The target is an integron-associated effector binding protein domain-containing protein from Bacillota, or possibly one domain of it. The site is mostly helical, with hydrophobic side chains set among amides and acidic groups.

Target sequence: MQTIIIVLDPGELVNPDLDLRYCVPDRIAELTNDSIRDNGYDYIDTEEHKPGPLMGIWLETEDAGENWPAVLNILQMEKFRGNDLSKSAKIYISDHEADDIENCVLVYPQ

The binder, a nanobody, starts as: DVQLVESGGGLVQPGGSLRLSCAASESISGVILMAWYRQGPGEQRELVAVISSGGITSYADSVKGRFTISRDNAKNMVYLLMSNLRPEDTAVYYCNRNQVDPWGQGTQVTVSS

Folding the sequences together gives this model.
């Protein structure tokens, strides 16, 4: 299985809500007919001067390189708890099971 | 890989309707998401509507309630029914799958009195 990680910065959200860690992967699985599935969440500590940790949402799929644009499309099309997540989210991918972003490739933004 | 050909655009008055068609060169039955995009004059291409392989849809707020996306997997066709058109809907419309490549030539929609 390959990895897609959505990284959210609560400080960049209109309505930071812990339920995002559940409702986002649930909707992605529904819209992709379980081709992209929930693989848990974790907090990501950074060395930067930020008020708190980032939230990582892990997803698993057969082909992250092929499937990550579907994740972006969903974030662009729908609001989650009133947030347009596409405005501040980062998306990382890996061609293997990865448990941190340091072993992943940033694909969004740019 | 999949080549997509858009058609059905034209000149229409405000409040009018158009139906856009997208013909795929290969089967779309297993394609996770099919999408319509548009690009207005001097603007970036923006996502308008998506439809899953199972028929679940989502729309940009600017078109919700006015546009309807559909797909016919047996005919390898995707459609966009546009109703109550506004001048702001003037754009070149493109269809694509969730992997954005290659883009077709698009179909021009012009809403003008």
């Amino acid at each position: 299985m390959q990895t897609i990680i959505i990284v959210l910065d609560p400080g960049e959200l209109v309505n930071p809500d812990l339920d995002l860690r559940y409702c986002v992967p649930d909707r992605i699985a529904e819209l992709t007919n379980d081709s992209i599935r929930d693989n848990g969440y974790d907090y990501i500590d950074t060395e930067e001067h930020k008020p708190g940790p980032l939230m990582g949402i892990w997803l698993e799929t057969e082909d992250a390189g092929e499937n990550w644009p579907a994740v972006l499309n969903i974030l662009q099309m729908e609001k989650f708890r009133g947030n347009d997540l596409s405005k501040s989210a980062k998306i990382y991918i890996s061609d293997h099971e990865a448990d941190d972003i340091e072993n992943c490739v940033l694909v969004y933004p740019q | 890989d999949v080549q997509l050909v858009e058609s059905g655009g034209g000149l229409v008055q405000p409040g009018g309707s158009l139906r856009l068609s997208c013909a795929a060169s290969e089967s779309i039955s297993g394609v996770i998401l099919m999408a319509w995009y548009r690009q207005g004059p001097g603007e970036q291409r923006e996502l308008v509507a998506v439809i899953s392989s199972g028929g679940i849809t989502s729309y940009a707020d600017s078109v919700k309630g006015r546009f309807t996306i559909s797909r016919d997997n047996a005919k390898n066709m995707v459609y966009l029914l546009m109703s109550n058109l506004r001048p702001e809907d003037t754009a070149v419309y493109y269809c694509n799958r969730n992997q954005v490549d290659p883009w077709g030539q698009g179909t021009q929609v012009t809403v003008s009195s």

All structures are models, and each edit's effect on binding is computed rather than measured. Numbering runs sequentially along each chain, without an antibody scheme. Each round edits the parent sequence, the best binder so far.

Round 1. What happens on changing serine 58 to valine in CDR2?

Result: The variant underperforms in silico. Ser58 hydrogen-bonds to the target's Glu78, which valine's side chain cannot do. That loss is a plausible cause, though the variant has no reliable pose to inspect.

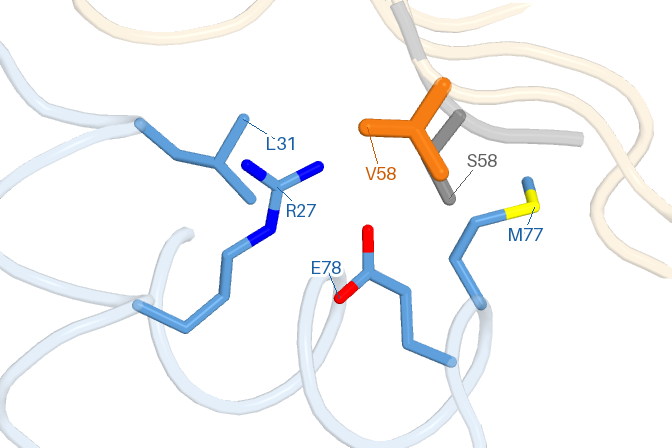
Serine 58 to valine, with the old side chain gray, the new one orange, and target residues, including Met77 and Glu78, blue. Dashes in these pictures mark polar contacts in a single prediction; only those that persist from model to model count as bonds in the text.

Round 2. How do isoleucine 56 to glutamine in CDR2 and asparagine 98 to leucine in CDR3 fare together?

Result: Predicted binding worsens. In the parent sequence, Ile56 rests against target Glu30 and Leu31, and Asn98 against target Pro69 and Ala70. The variant's placement is uncertain, and neither edit can be blamed alone.

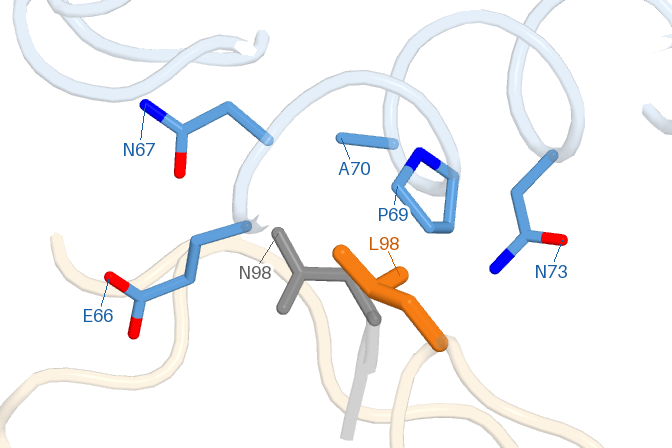
Asparagine 98 to leucine, near target Pro69 and Ala70.

Round 3. What about isoleucine 56 to histidine alone?

Result: This underperforms in silico, with no dependable pose. A polar ring may fit against target Glu30 and Leu31 less well than isoleucine's branched hydrocarbon.

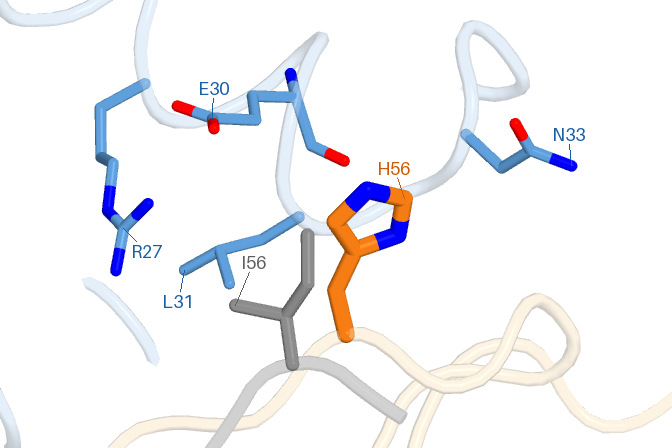
Isoleucine 56 to histidine, beside target Glu30 and Leu31.

Round 4. What does glutamine 99 to lysine do in CDR3?

Result: The variant is predicted to bind worse. The edit adds positive charge, but Gln99 has no consistent target partner here and the new pose is uncertain, so contacts offer no explanation.

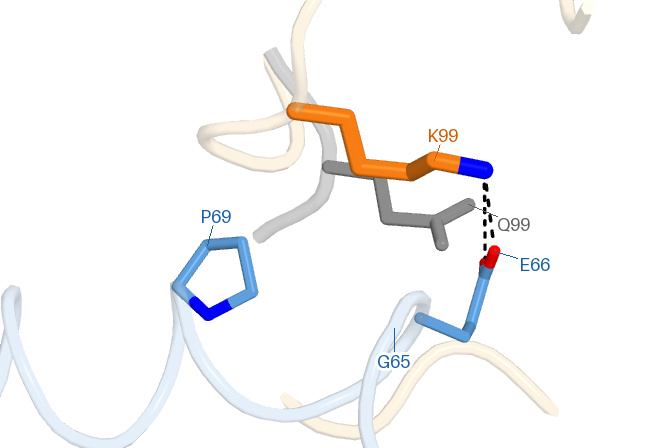
Glutamine 99 to lysine, with target Glu66 and Pro69.

Round 5. How does serine 58 to phenylalanine fare?

Result: It underperforms in silico and cannot be placed reliably. Like valine, phenylalanine adds bulk and lacks a hydroxyl for target Glu78, so the same explanation may apply.

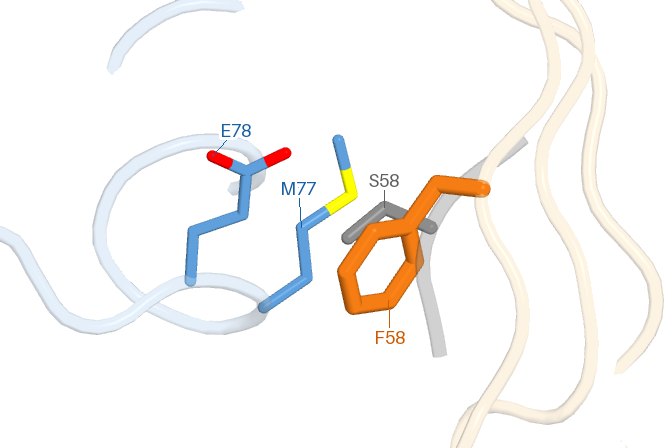
Serine 58 to phenylalanine, near target Met77 and Glu78.

Round 6. What follows from leucine 33 to tyrosine in CDR1?

Result: Modelled binding is worse. Leu33 sits on a hydrophobic patch formed by target Ala70 and Ile74. Tyrosine may be too large or polar there, although its own contacts are unresolved.

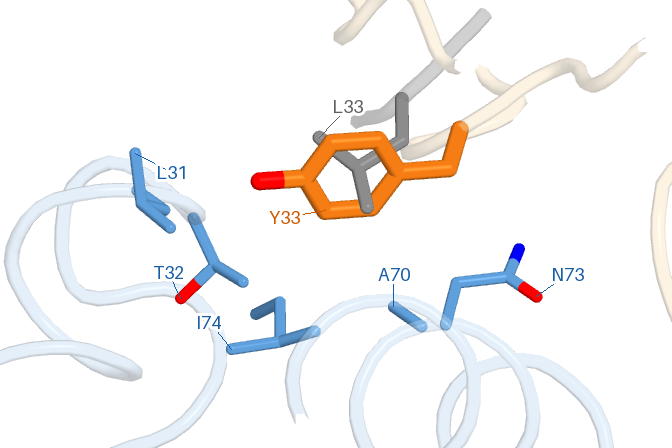
Leucine 33 to tyrosine, by target Ala70 and Ile74.

Round 7. What happens with serine 52 to asparagine plus tyrosine 59 to isoleucine, both in CDR2?

Result: The pair outperforms the parent sequence in silico, and both edits carry forward. Ser52 only grazes target Leu31, whereas Asn52 packs against it and hydrogen-bonds to the target backbone at Glu30 and Leu31. Binder position 59 just brushes target Met77 either way.

Elsewhere, the binder's Gln99 gains contact with target Leu72 and a hydrogen bond to target Asn73, while its Ile56 loses packing against target Glu30. Asparagine's longer reach to the backbone is an attractive explanation, but this round cannot separate the edits.

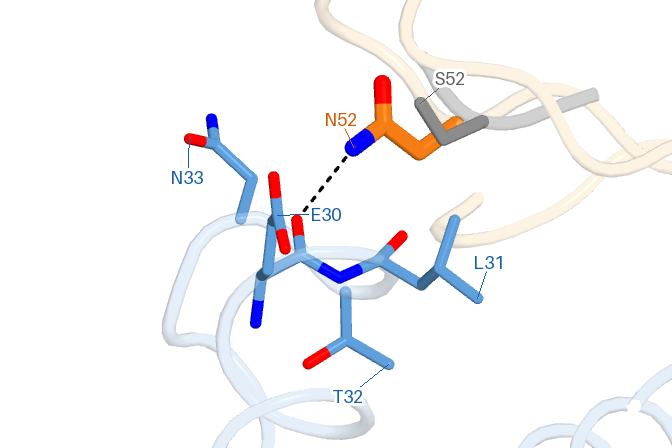
Serine 52 to asparagine, beside target Glu30 and Leu31.

Round 8. How about serine 58 to arginine together with arginine 97 to valine in CDR3?

Result: Predicted binding is far worse, and no trustworthy pose emerges. The edits replace the small partner of target Glu78 and remove an arginine lying loosely by target Glu66 and Asn73. Either could be responsible.

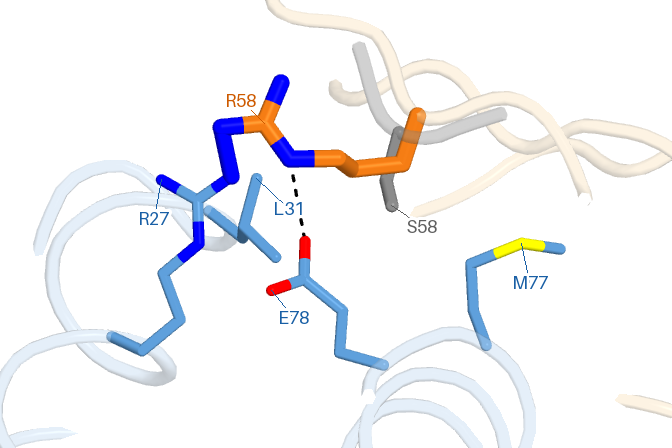
Serine 58 to arginine, near target Leu31 and Glu78.

Round 9. What comes of asparagine 52 to serine with isoleucine 56 to valine?

Result: The combination underperforms in silico. Ser52 and Val56 both lie against target Leu31, but Asn52's hydrogen bonds to the target backbone disappear. Packing seems not to replace those bonds, though the valine may contribute to the decline.

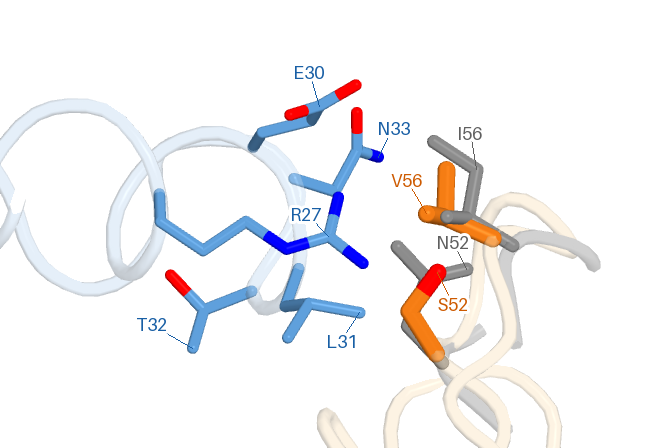
Asparagine 52 to serine and isoleucine 56 to valine, with target Glu30 and Leu31.

Round 10. What about isoleucine 32 to phenylalanine in CDR1 with asparagine 52 to glutamine?

Result: The variant is predicted to bind far worse, and its pose is unreliable. Ile32 nestles against target Thr32, Ser35 and Asn67, where a ring might be crowded. Glutamine's extra carbon might also misplace the amide that bonds to the target backbone.

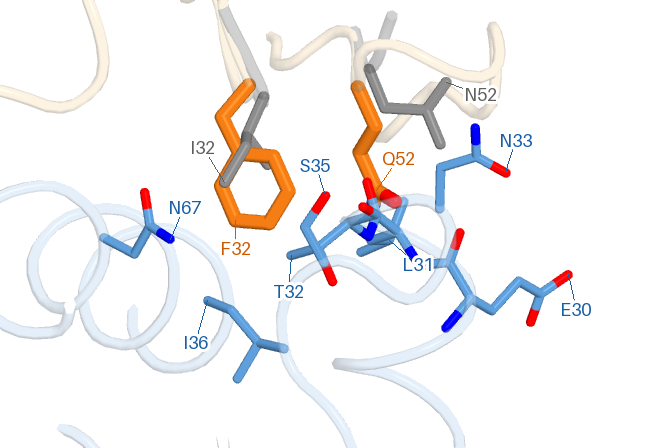
Isoleucine 32 to phenylalanine and asparagine 52 to glutamine, overlaid on the earlier pose near target Leu31, Thr32 and Ser35.

Round 11. What does valine 31 to isoleucine do in CDR1?

Result: Predicted binding improves, and Ile31 joins the parent sequence. Neither side chain touches the target consistently, so the effect may be indirect. The binder's Val100 gains contact with target Pro69, while its Gln99 loses the hydrogen bond to target Asn73.

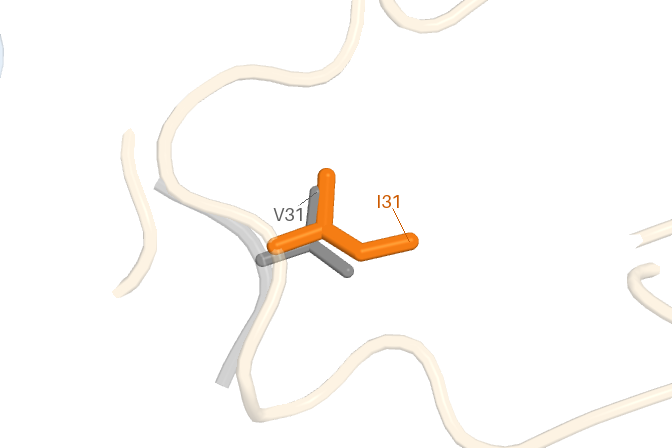
Valine 31 to isoleucine, with no target residue close enough to draw.

Round 12. How does glutamine 99 to leucine fare?

Result: It underperforms by a wide margin in silico. Gln99 now touches target Leu72 and hydrogen-bonds to target Gln76. Leucine keeps only the first contact, and the binder's Val100 loses its packing against target Pro69. The polar tip appears to matter.

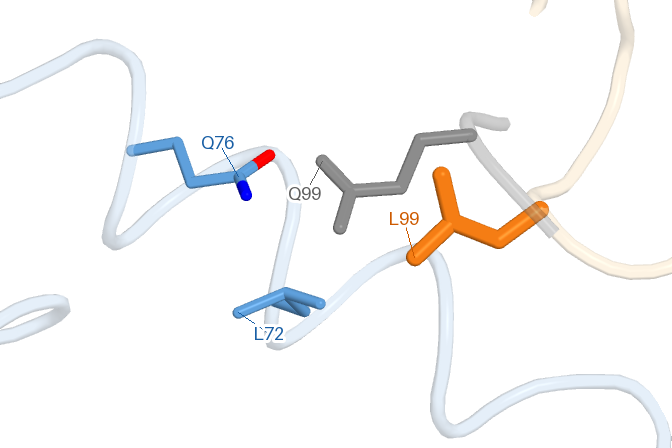
Glutamine 99 to leucine, beside target Leu72 and Gln76.

Round 13. What happens with isoleucine 32 to serine and glutamine 99 to threonine?

Result: Computed binding drops sharply, leaving the pose uncertain. Both side chains shrink, so serine may underfill the space by target Thr32, Ser35 and Asn67, and threonine may fall short of target Gln76. Their separate effects are unknown.

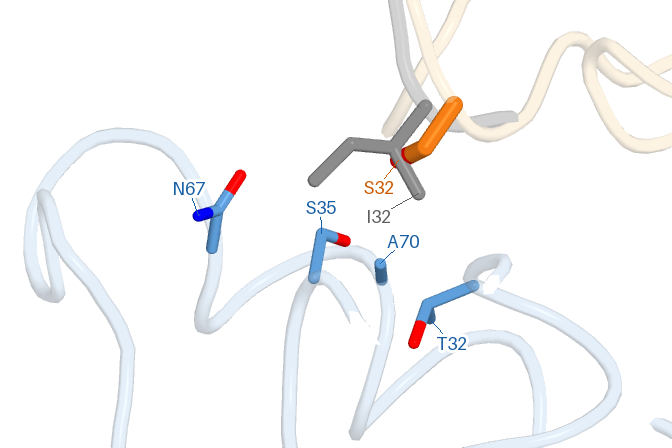
Isoleucine 32 to serine, near target Thr32, Ser35 and Asn67.

Round 14. What about asparagine 52 to threonine alone?

Result: The variant is predicted to bind far worse and has no convincing pose. This single edit supports a role for Asn52 itself. The shorter, branched threonine probably cannot reproduce its bonds to the backbone of target Glu30 and Leu31.

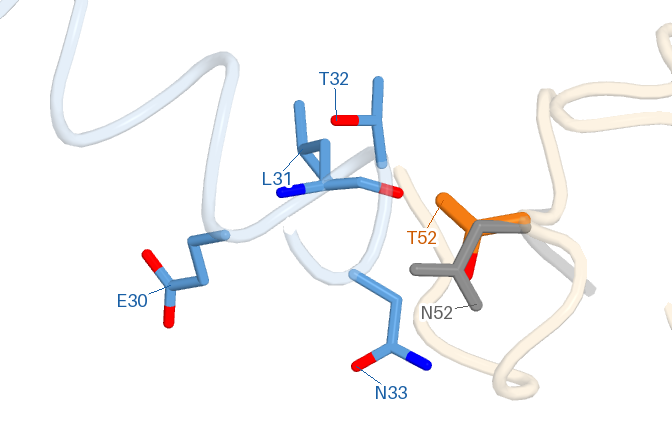
Asparagine 52 to threonine, by target Glu30 and Leu31.

Round 15. What follows from valine 100 to tyrosine in CDR3?

Result: It greatly outperforms the parent sequence in silico and is kept. Val100 touches target Trp68 and Pro69. Tyr100 retains both and reaches target Leu72, which the binder's Gln99 gives up. The broad ring likely covers this hydrophobic helix surface more fully.

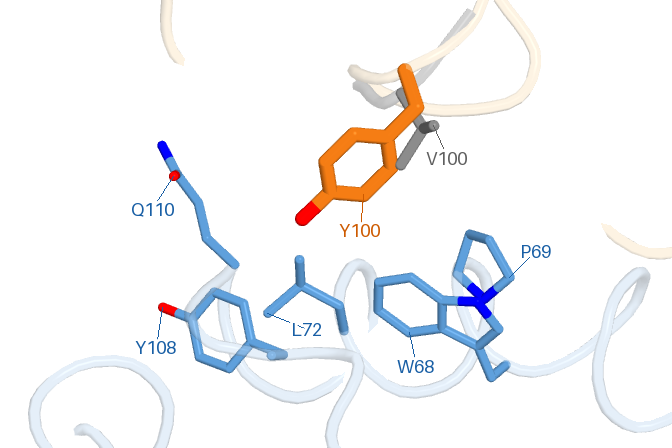
Valine 100 to tyrosine, with target Trp68, Pro69 and Leu72.

Round 16. How does tyrosine 100 to phenylalanine compare?

Result: Predicted binding is about level, and Tyr100 stays. Phenylalanine covers the same target residues and also touches target Gln110. This suggests that the ring matters more than the hydroxyl.

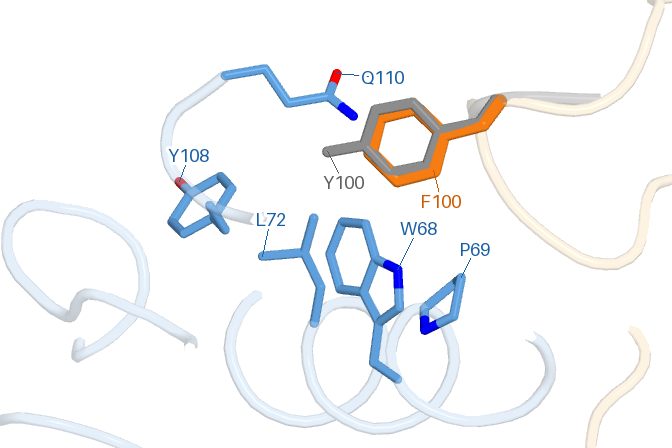
Tyrosine 100 to phenylalanine, with target Trp68, Pro69, Leu72 and Gln110.

Round 17. And tyrosine 100 to threonine?

Result: Threonine underperforms in silico. It holds on to target Trp68 but loses target Pro69 and Leu72. The binder's Gln99 returns to that leucine, apparently without making up for the missing ring.

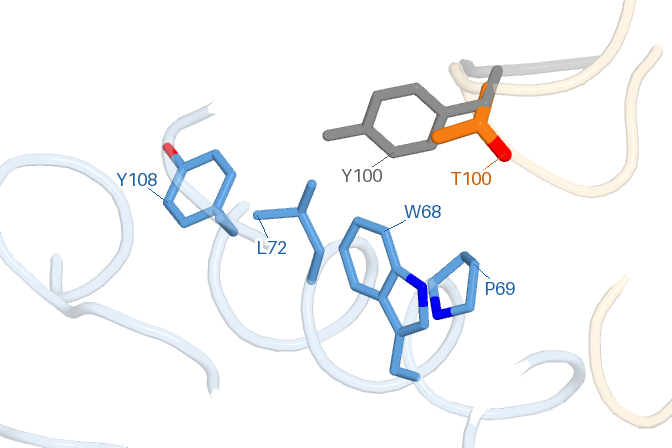
Tyrosine 100 to threonine, near target Trp68, Pro69 and Leu72.

Round 18. What does serine 58 to aspartate do?

Result: Modelled binding is far worse. Ser58 now lies against target Leu31 as well as bonding to target Glu78. Aspartate would bring a negative charge beside that glutamate, making repulsion a likely cause, though no reliable pose confirms it.

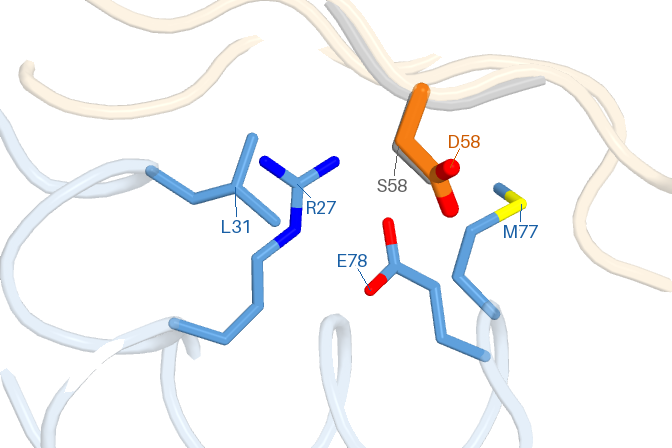
Serine 58 to aspartate, overlaid on the earlier pose near target Leu31 and Glu78.

Round 19. How does asparagine 98 to arginine fare?

Result: It underperforms heavily in silico. Arg98 keeps the contact with target Pro69 and adds a salt bridge to target Glu66, but a backbone hydrogen bond between binder Arg97 and target Asn73 disappears. The long side chain may disturb the loop at a cost that the charge pair cannot repay.

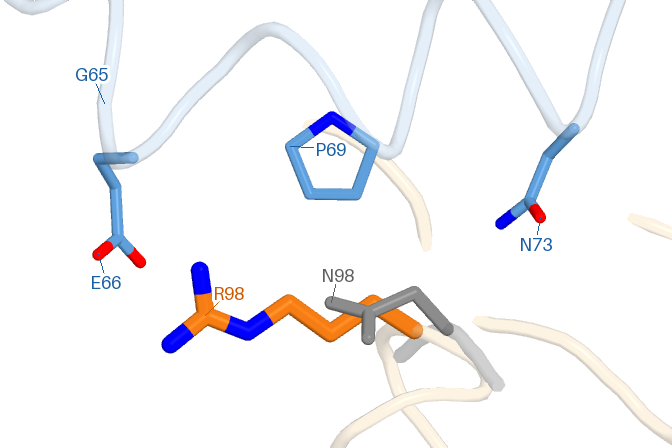
Asparagine 98 to arginine, with target Glu66, Pro69 and Asn73.

The best design comes from round 15. It carries valine 31 to isoleucine, serine 52 to asparagine, tyrosine 59 to isoleucine and valine 100 to tyrosine. It is predicted to bind far better than the starting nanobody, with a confidently modelled interface.

Final sequence: DVQLVESGGGLVQPGGSLRLSCAASESISGIILMAWYRQGPGEQRELVAVINSGGITSIADSVKGRFTISRDNAKNMVYLLMSNLRPEDTAVYYCNRNQYDPWGQGTQVTVSS

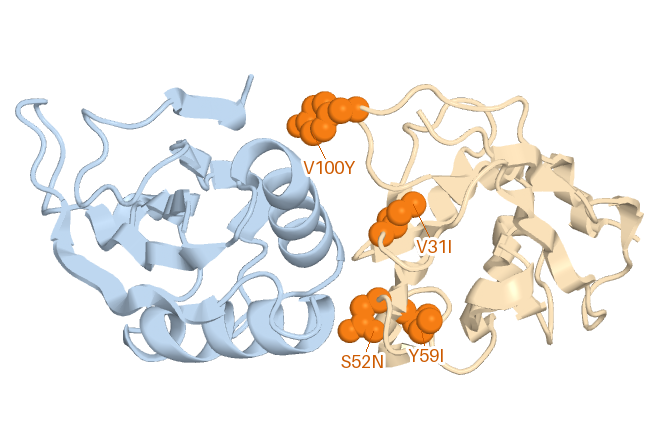
The final complex, with the target pale blue, the binder pale orange, and side chains that differ from the start as orange spheres.

Against this target, the predictions favor an aromatic ring at binder position 100, spread over target Trp68, Pro69 and Leu72. They also favor keeping aliphatic side chains in CDR1: Leu33 on target Ala70 and Ile74, Ile31 despite its lack of steady contact, and probably Ile32, which is tested only in paired edits.

The preferred polar contacts are specific: binder Asn52 to the target backbone at Glu30 and Leu31, the small Ser58 to target Glu78, and Gln99 to target Gln76. In the final model, binder Arg97 also pairs with target Glu66, while the untested framework residues Tyr37 and Leu47 meet target Asn73.

The predictions argue against bulk or negative charge at binder position 58, threonine at 52 or 100, tyrosine at 33, histidine at 56, and loss of the amide at 99. At position 98 they prefer compact asparagine to arginine, even though arginine offers a new salt bridge.